Minibinder design against an alphaproteobacterial ubiquinone-binding protein

The binder covers a largely nonpolar surface of this ubiquinone-binding protein, where strands, loops and helical segments meet and a few charged side chains interrupt the hydrophobic ones.

Target sequence: MTVRQFSEVKELPYPAAALFEIISDVDNYAEFLPWCVASRVQERPDSNTMIADLKIGYGGMTETFASRVFLDRSELTVDTVQESGPFKHLESKWHILDRGENYSIVNFEIAFEFRSVLLESMMGAVFEAAAHKMIAAFEERAAALL

Starting binder, 76 residues: LSDEELDYYFFAFLVALKLEEENEDEDVSVYFEDGVLIVAVGDYVYLIYPDITVEVMPAEEYYRRYRRRFRRRRSQ

Co-folded model of the target and the binder:
């Protein structure tokens, strides 16, 4: 199988800067993201780059995935590339459009290819549901903190 | 897809990831039977149940216990 893609756009009643801080706060992902049992920024090569480990788990099974995260505070983007994990390739982007007074448009895009047919068979058909659940968790986090 | 079903598929995905890491270069098949995700890897079959349990048995034992159902299906 080949590259899969998913995108979603949300209109959210929050300031763009606040949403950016929530999305970029990788150390706290385990507090709210589904299946994320631990999260830690391991390195900060510069002020706009993080290398992070996420321990993903359910039902007593766990696996640690590593990502490189690029922040652009002027454009309000958070770009992620897999360093290690279940994909041959994975890139994602959050892009927050400032629409003024407590109003933002949030765009999420992801493109990926599973590294094997086995992994594709297990998750390929349900990937969009998993992505929607992740996005909903960020929305719920925003509602709780803002 | 319910939250419980999504969690089940995610659990199965983590099991599959572990099996792939432990069984490089093995033939792998996965299929869904009677509400159970079944992974055949090498000489073993892994039954991944919706209650988040995994049963492991030799492939020969699996086919001995359950082969009658699958063979009837295959002959059609």
């Amino acid at each position: 199988m080949t590259v899969r893609q998913f995108s979603e756009v949300k209109e959210l009643p929050y300031p763009a800067a606040a949403l950016f801080e929530i999305i970029s706060d990788v150390d706290n992902y385990a507090e709210f993201l589904p299946w994320c049992v631990a999260s830690r920024v391991q390195e900060r090569p510069d002020s706009n780059t993080m290398i992070a480990d996420l321990k993903i788990g359910y039902g007593g099974m766990t696996e640690t995935f590593a990502s490189r995260v690029f922040l652009d505070r002027s454009e309000l983007t958070v770009d992620t590339v897999q360093e290690s994990g279940p994909f041959k390739h994975l890139e994602s982007k959050w892009h927050i459009l400032d629409r003024g007074e407590n109003y933002s448009i949030v765009n999420f895009e992801i493109a990926f290819e599973f590294r094997s047919v086995l992994l594709e068979s297990m998750m390929g058909a349900v990937f969009e549901a998993a992505a929607h659940k992740m996005i909903a968790a960020f929305e719920e986090r925003a509602a709780a903190l803002l | 897809l319910s939250d419980e079903e999504l969690d089940y598929y995610f659990f199965a995905f983590l099991v599959a990831l572990k099996l792939e890491e432990e069984n490089e270069d093995e033939d792998v098949s996965v299929y869904f039977e009677d509400g159970v995700l079944i992974v055949a890897v090498g000489d073993y079959v892994y039954l991944i149940y919706p209650d988040i349990t995994v049963e492991v048995m030799p492939a020969e034992e699996y086919y001995r216990r359950y082969r009658r159902r699958f063979r009837r299906r295959r002959s059609q």

The binder lays its first helix along this surface. All structures and outcomes here are computed rather than measured, with each effect coming from a comparison of predicted interfaces. Each variant is made from the current lead, initially the starting binder. Target residues are labelled as such, and all others are the binder's.

The predicted outcome of F11N+L14M+E20S+L37E for target engagement is a large loss. F11 and L14 cover the stretch around target Y58 and M61, whereas N11 keeps only target Y58 and M14 only target E63. S20 gives up the salt bridge to target R115, while strand position 37 remains marginal. The thinner helix contacts probably share the blame.

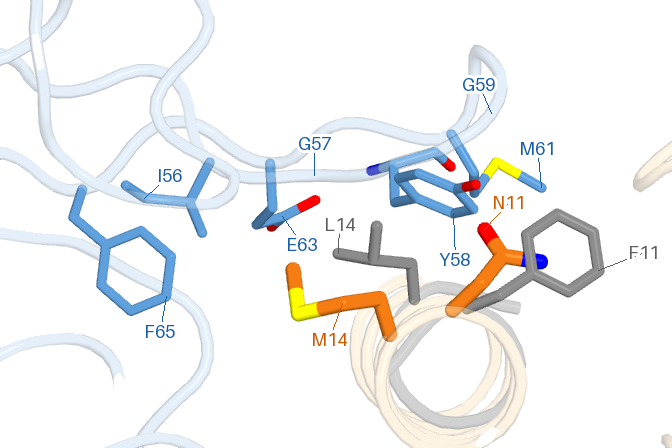
L14M and F11N near target Y58, M61 and E63, with old side chains gray, new ones orange and target residues blue. Throughout, dashed lines are the polar contacts of just the one model drawn; the description keeps to bonds found in a majority of the models.

Judged against the current lead, D7N+Y9H+K18R+V30L confers improved predicted binding. R18 still rests against target M61 and adds a salt bridge to target E63 and a hydrogen bond to the backbone of target T62. That may outweigh N7 losing the aspartate's polar links to target Y58 and K133, though no replacement is tested alone. H9 and strand residue L30 retain their partners. All four replacements carry forward.

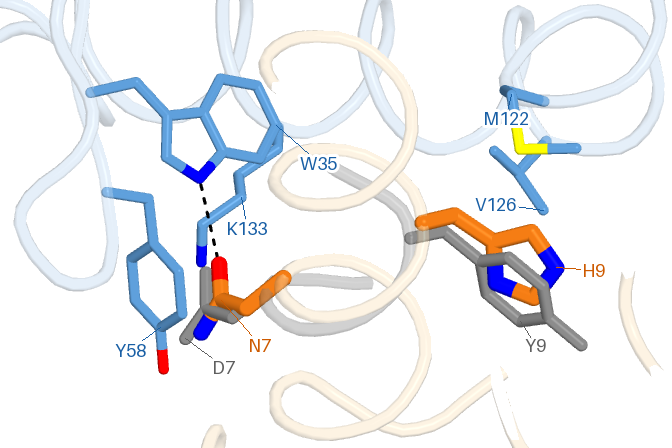
D7N and Y9H near target W35, Y58, V126 and K133.

F10I+V39A is classified as affinity-enhancing in the prediction. I10 keeps the phenylalanine's contacts with target W35 and M123 but not target I56, and strand position 39 has no stable contact before or after. A smaller hydrophobe may fit more easily, but the contacts do not explain the gain. Both replacements join the current lead.

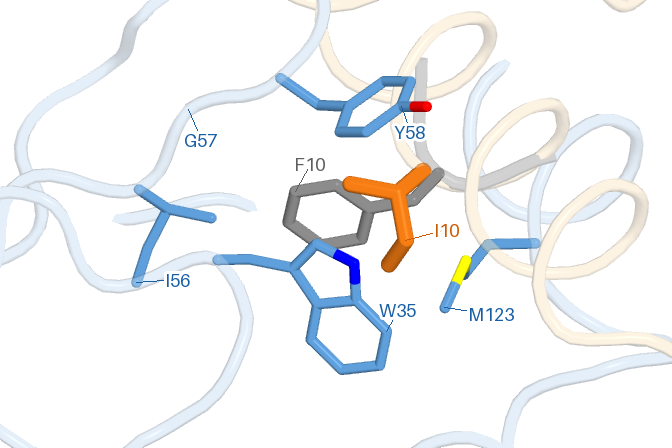
F10I near target W35, I56 and M123.

Against the target, the A12G+F13Y+E21P+Y31A variant is predicted to perform far worse than the current lead. Y13 keeps the same neighbours, but G12 only grazes target M122 and E20 loses target R115. Glycine and proline both tend to destabilize helices, so the binding helix itself may suffer.

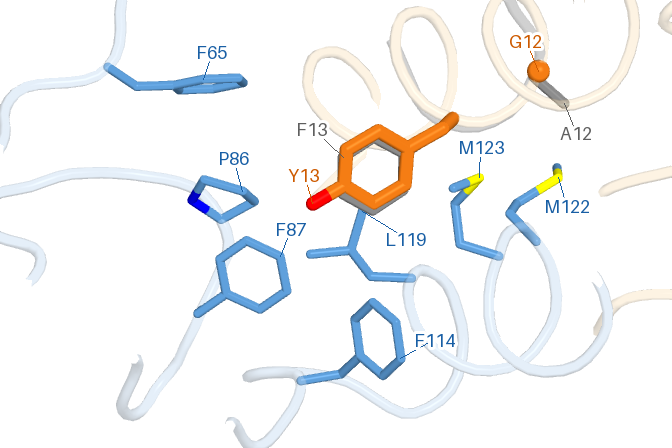
F13Y and A12G near target P86, F114 and M122.

In summary, D43K+S75V is a neutral change in predicted binding and is not kept. Both positions lie in loops that do not engage the target, which is probably why even a charge reversal passes unnoticed.

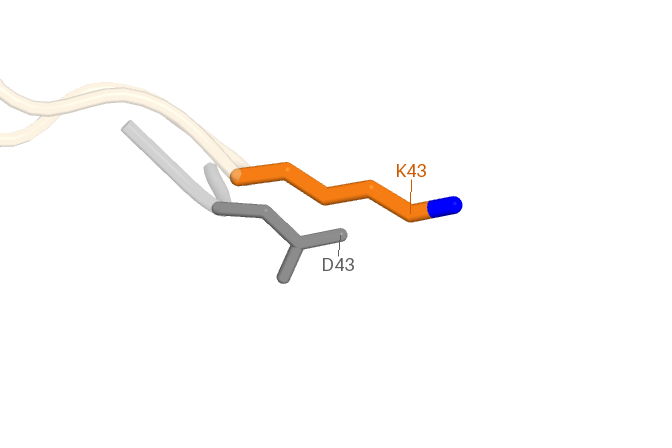
D43K, with no target residue close enough to draw.

For modelled engagement, the outcome of L6Y+F11Y+A16R+L30Q is a large loss. The variant cannot be placed reliably, so its contacts are unknown. In the current lead, A16 and L30 meet target L118, a nonpolar partner that plausibly suits neither arginine nor glutamine.

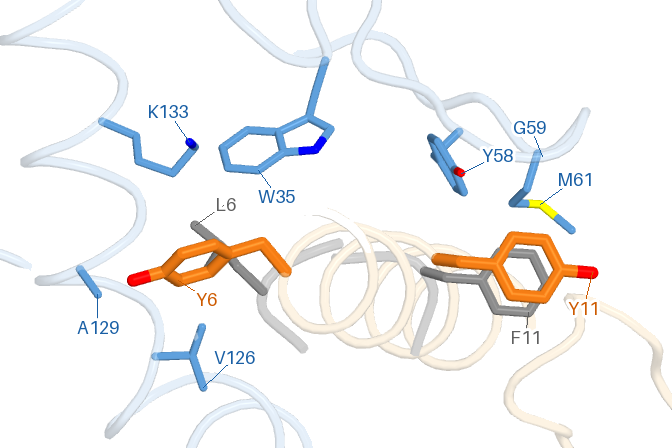
L6Y and F11Y with target W35, Y58, M61 and K133.

Compared with the current lead, H9Y+I10M+L17T+E20L confers essentially no change in predicted binding and is not adopted. T17 loses target F65 and L119, and L20 forfeits the polar links to target R115 and S116. New contacts elsewhere, including F13 with target F87, may compensate. The E20 salt bridge appears dispensable in this setting.

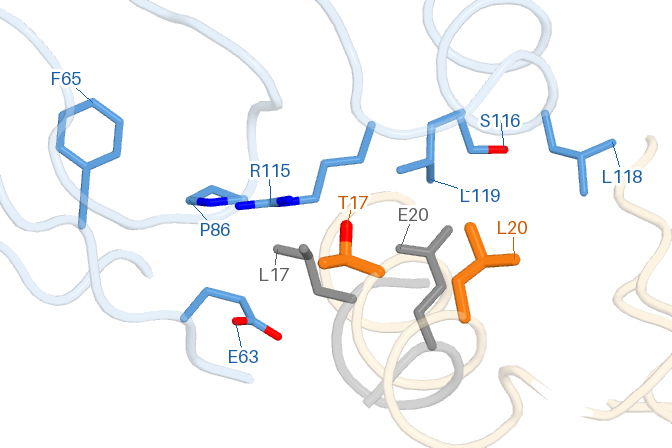
L17T and E20L near target F65, R115 and L119.

The computed classification of L6Y+V15Y+A16E+R18H is strongly affinity-reducing. Y6 loses the leucine's hold on target V126 and A130, and H18 lacks the arginine's bonds to target T62 and E63. E16 also puts a charge against target L118 and L119. Any of these could contribute.

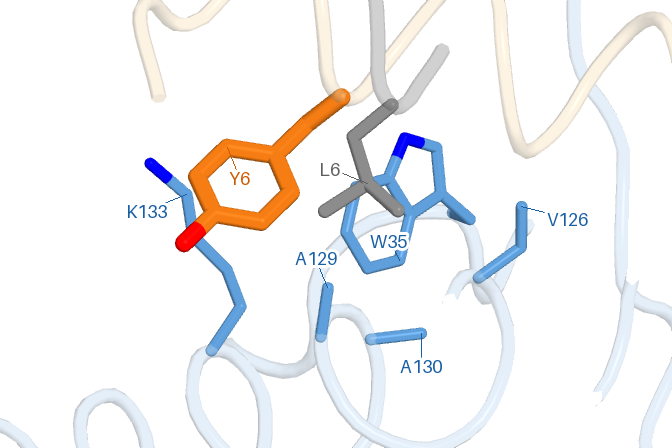
L6Y near target W35, V126 and A130.

The F13Y+L14M variant is expected to perform worse against the target than the current lead. Y13 gains a hydrogen bond to the backbone of target P86, but M14 loses target Y58, and the salt bridges of R18 and E20 disappear. The new bond apparently does not repay these shifts along the helix.

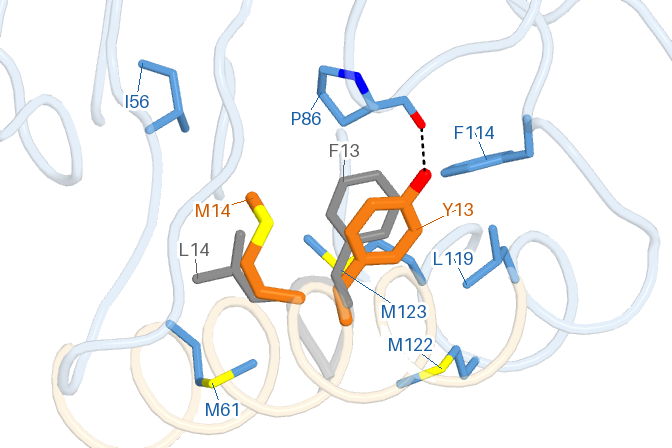
F13Y and L14M near target M61, P86 and F114.

P50A+V56K amounts to a neutral change in the prediction and is left behind. Neither loop position 50 nor strand position 56 makes lasting contact with the target, before or after replacement.

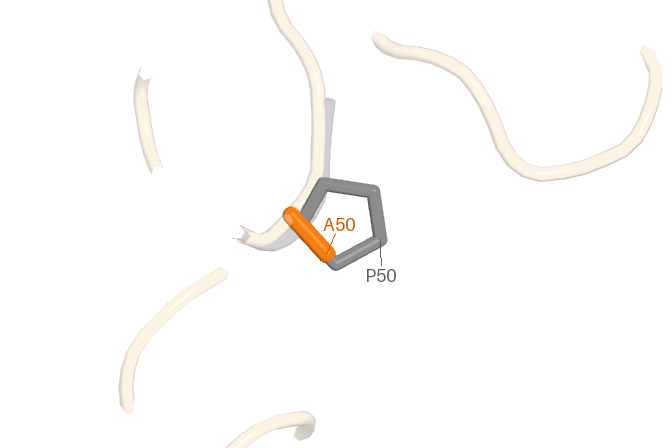
P50A, with no target residue within drawing range.

The outcome of L1Y+A12V+F13I+E20Y is a large loss of predicted engagement. F13 nestles among target P86, F114, L119 and M123, of which I13 reaches only the last. Y20 also loses the salt bridge to target R115. An underfilled hydrophobic pocket is a likely cause, although the other replacements may add to it.

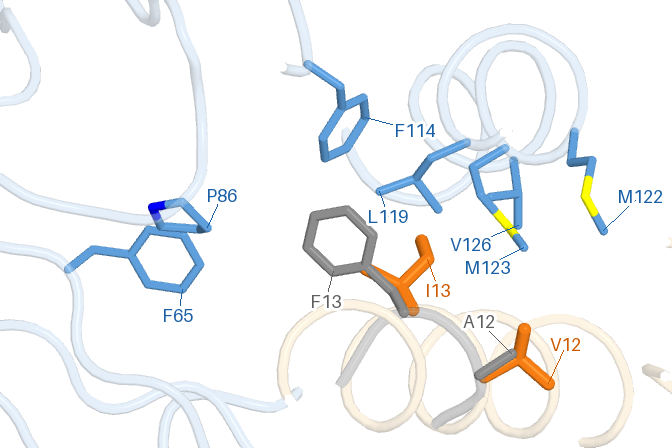
F13I and A12V near target P86, F114, L119 and M123.

Judged against the current lead, N7L+F11M confers greatly diminished predicted binding. L7 still touches target W35, but its side chain cannot hydrogen-bond to it. M11 retains target Y58 while losing target G59 and M61, suggesting that a flexible chain covers this patch less well than a flat ring.

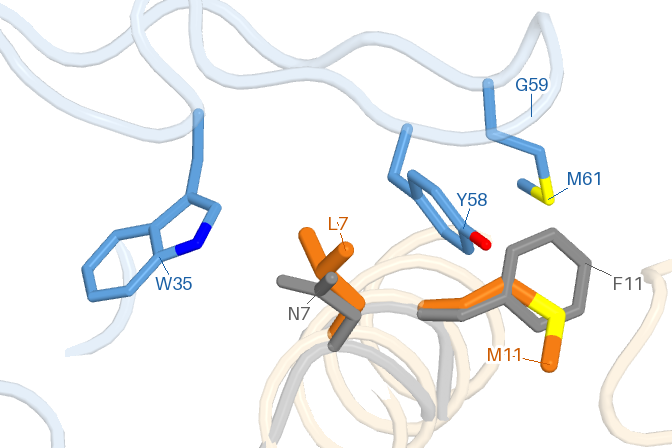
F11M and N7L near target W35, Y58, G59 and M61.

L6F+L14K+V15I+A16E is classed as strongly affinity-reducing in the prediction. No dependable bound arrangement emerges, so new contacts cannot be read. One inference is that charges are poorly tolerated where L14 meets target I56, Y58 and M61 and where A16 meets target L118.

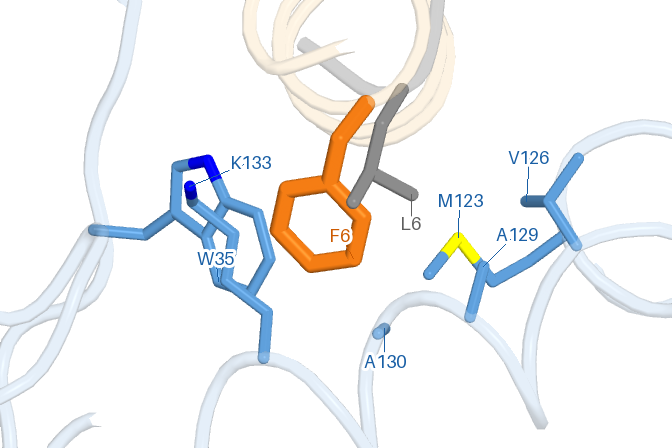
L6F, laid onto the earlier design's pose, near target W35, V126 and A130.

Against the target, the L1N+F11M variant is modelled to perform worse than the current lead. N1, at the chain's start, lets go of target V126, and M11 only brushes the patch formed by target Y58, G59 and M61. This again points to the value of the F11 ring, without isolating it.

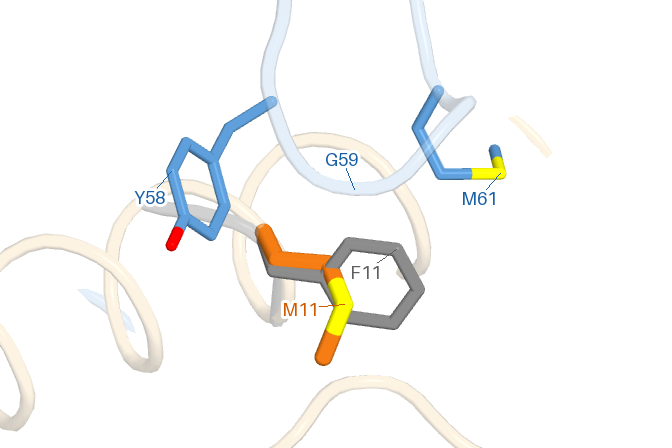
F11M near target Y58, G59 and M61.

Overall, N7D+H9Y+E21K+R67P is a predicted setback. D7 regains a hydrogen bond to target Y58, and K21 turns a like-charge approach to target E63 into a salt bridge. However, Y9 loses the histidine's hydrogen bond to the backbone of target M122, and nearby nonpolar contacts lapse. P67, away from the interface, may also strain the second helix.

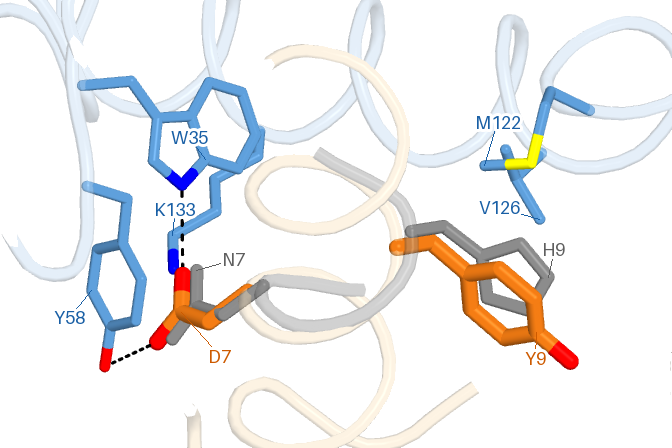
N7D and H9Y near target W35, Y58 and M122.

The computed outcome of L14N+L17D+E20A+F32V for engagement is a large loss. N14 hydrogen-bonds to the target backbone but no longer lies against target Y58, and D17 leaves target F65 while bringing a negative charge beside target E63. A20 sheds the glutamate's polar links, and strand residue V32 falls short of target M122. Lost hydrophobic cover and charge repulsion probably combine.

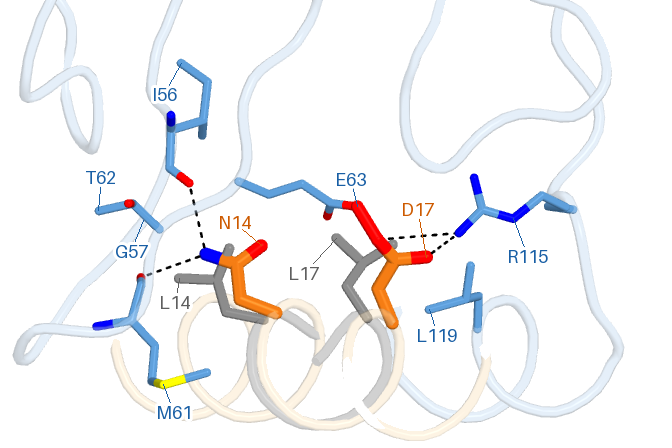
L14N and L17D near target I56, M61 and E63.

Relative to the current lead, L6Y+A12L confers much weaker predicted binding. Y6 again loses target V126 and A130. L12 stays on target M122, but L14 slips off target I56 and Y58, suggesting that added bulk at one or both positions displaces the helix.

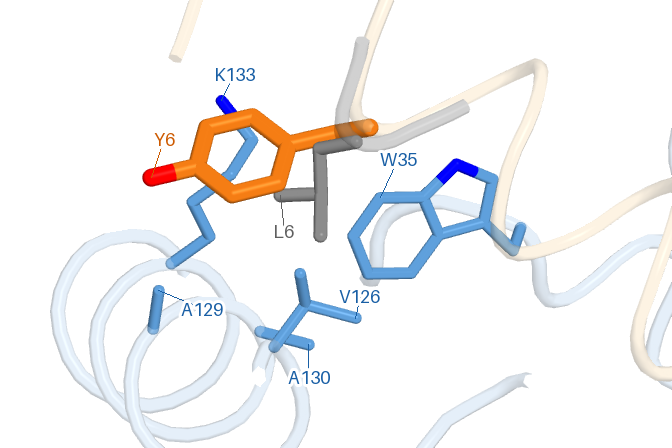
L6Y with target W35, V126, A129, A130 and K133.

The best design overall is the starting binder with D7N+Y9H+F10I+K18R+V30L+V39A. It is predicted to bind better than the start, and its interface is modelled with confidence.

Final sequence: LSDEELNYHIFAFLVALRLEEENEDEDVSLYFEDGVLIAAVGDYVYLIYPDITVEVMPAEEYYRRYRRRFRRRRSQ

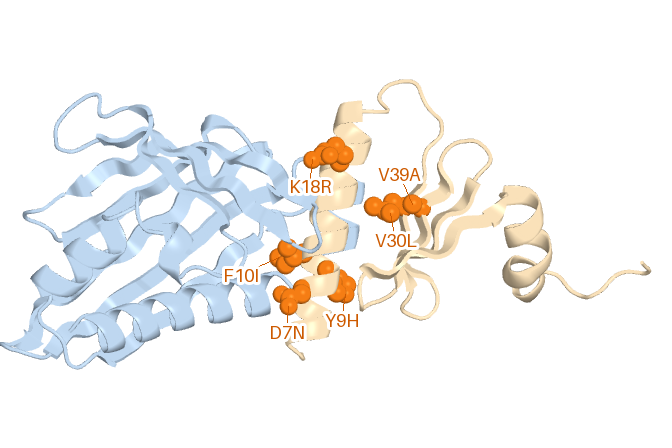
The final complex, with the target pale blue, the binder pale orange and side chains that differ from the start as orange spheres.

The predictions favor an intact first helix with a closely fitted hydrophobic face. That means leucine at 6 against target W35 and A130, a moderate hydrophobe such as isoleucine at 10, phenylalanine at 11 over target Y58, G59 and M61, phenylalanine at 13 beside target P86 and F114, and leucine at 14 near target I56 and Y58. Alanine suits 12 and 16, while strand residues L30 and F32 add nonpolar cover around target M122. Since replacements were always made in groups, these preferences are inferences.

Around that face, the favored designs carry polar partners: N7 for target W35, H9 for the backbone of target M122, and R18 for target T62 and E63. Positions 17 and 20 show some tolerance, and the variants confined to positions off the interface bring no predicted gain. The predictions argue against aromatic rings at 6, smaller or non-aromatic side chains at 11 and 13, polar or charged ones at 14 and 16, extra bulk at 12, and glycine or proline within the binding helix.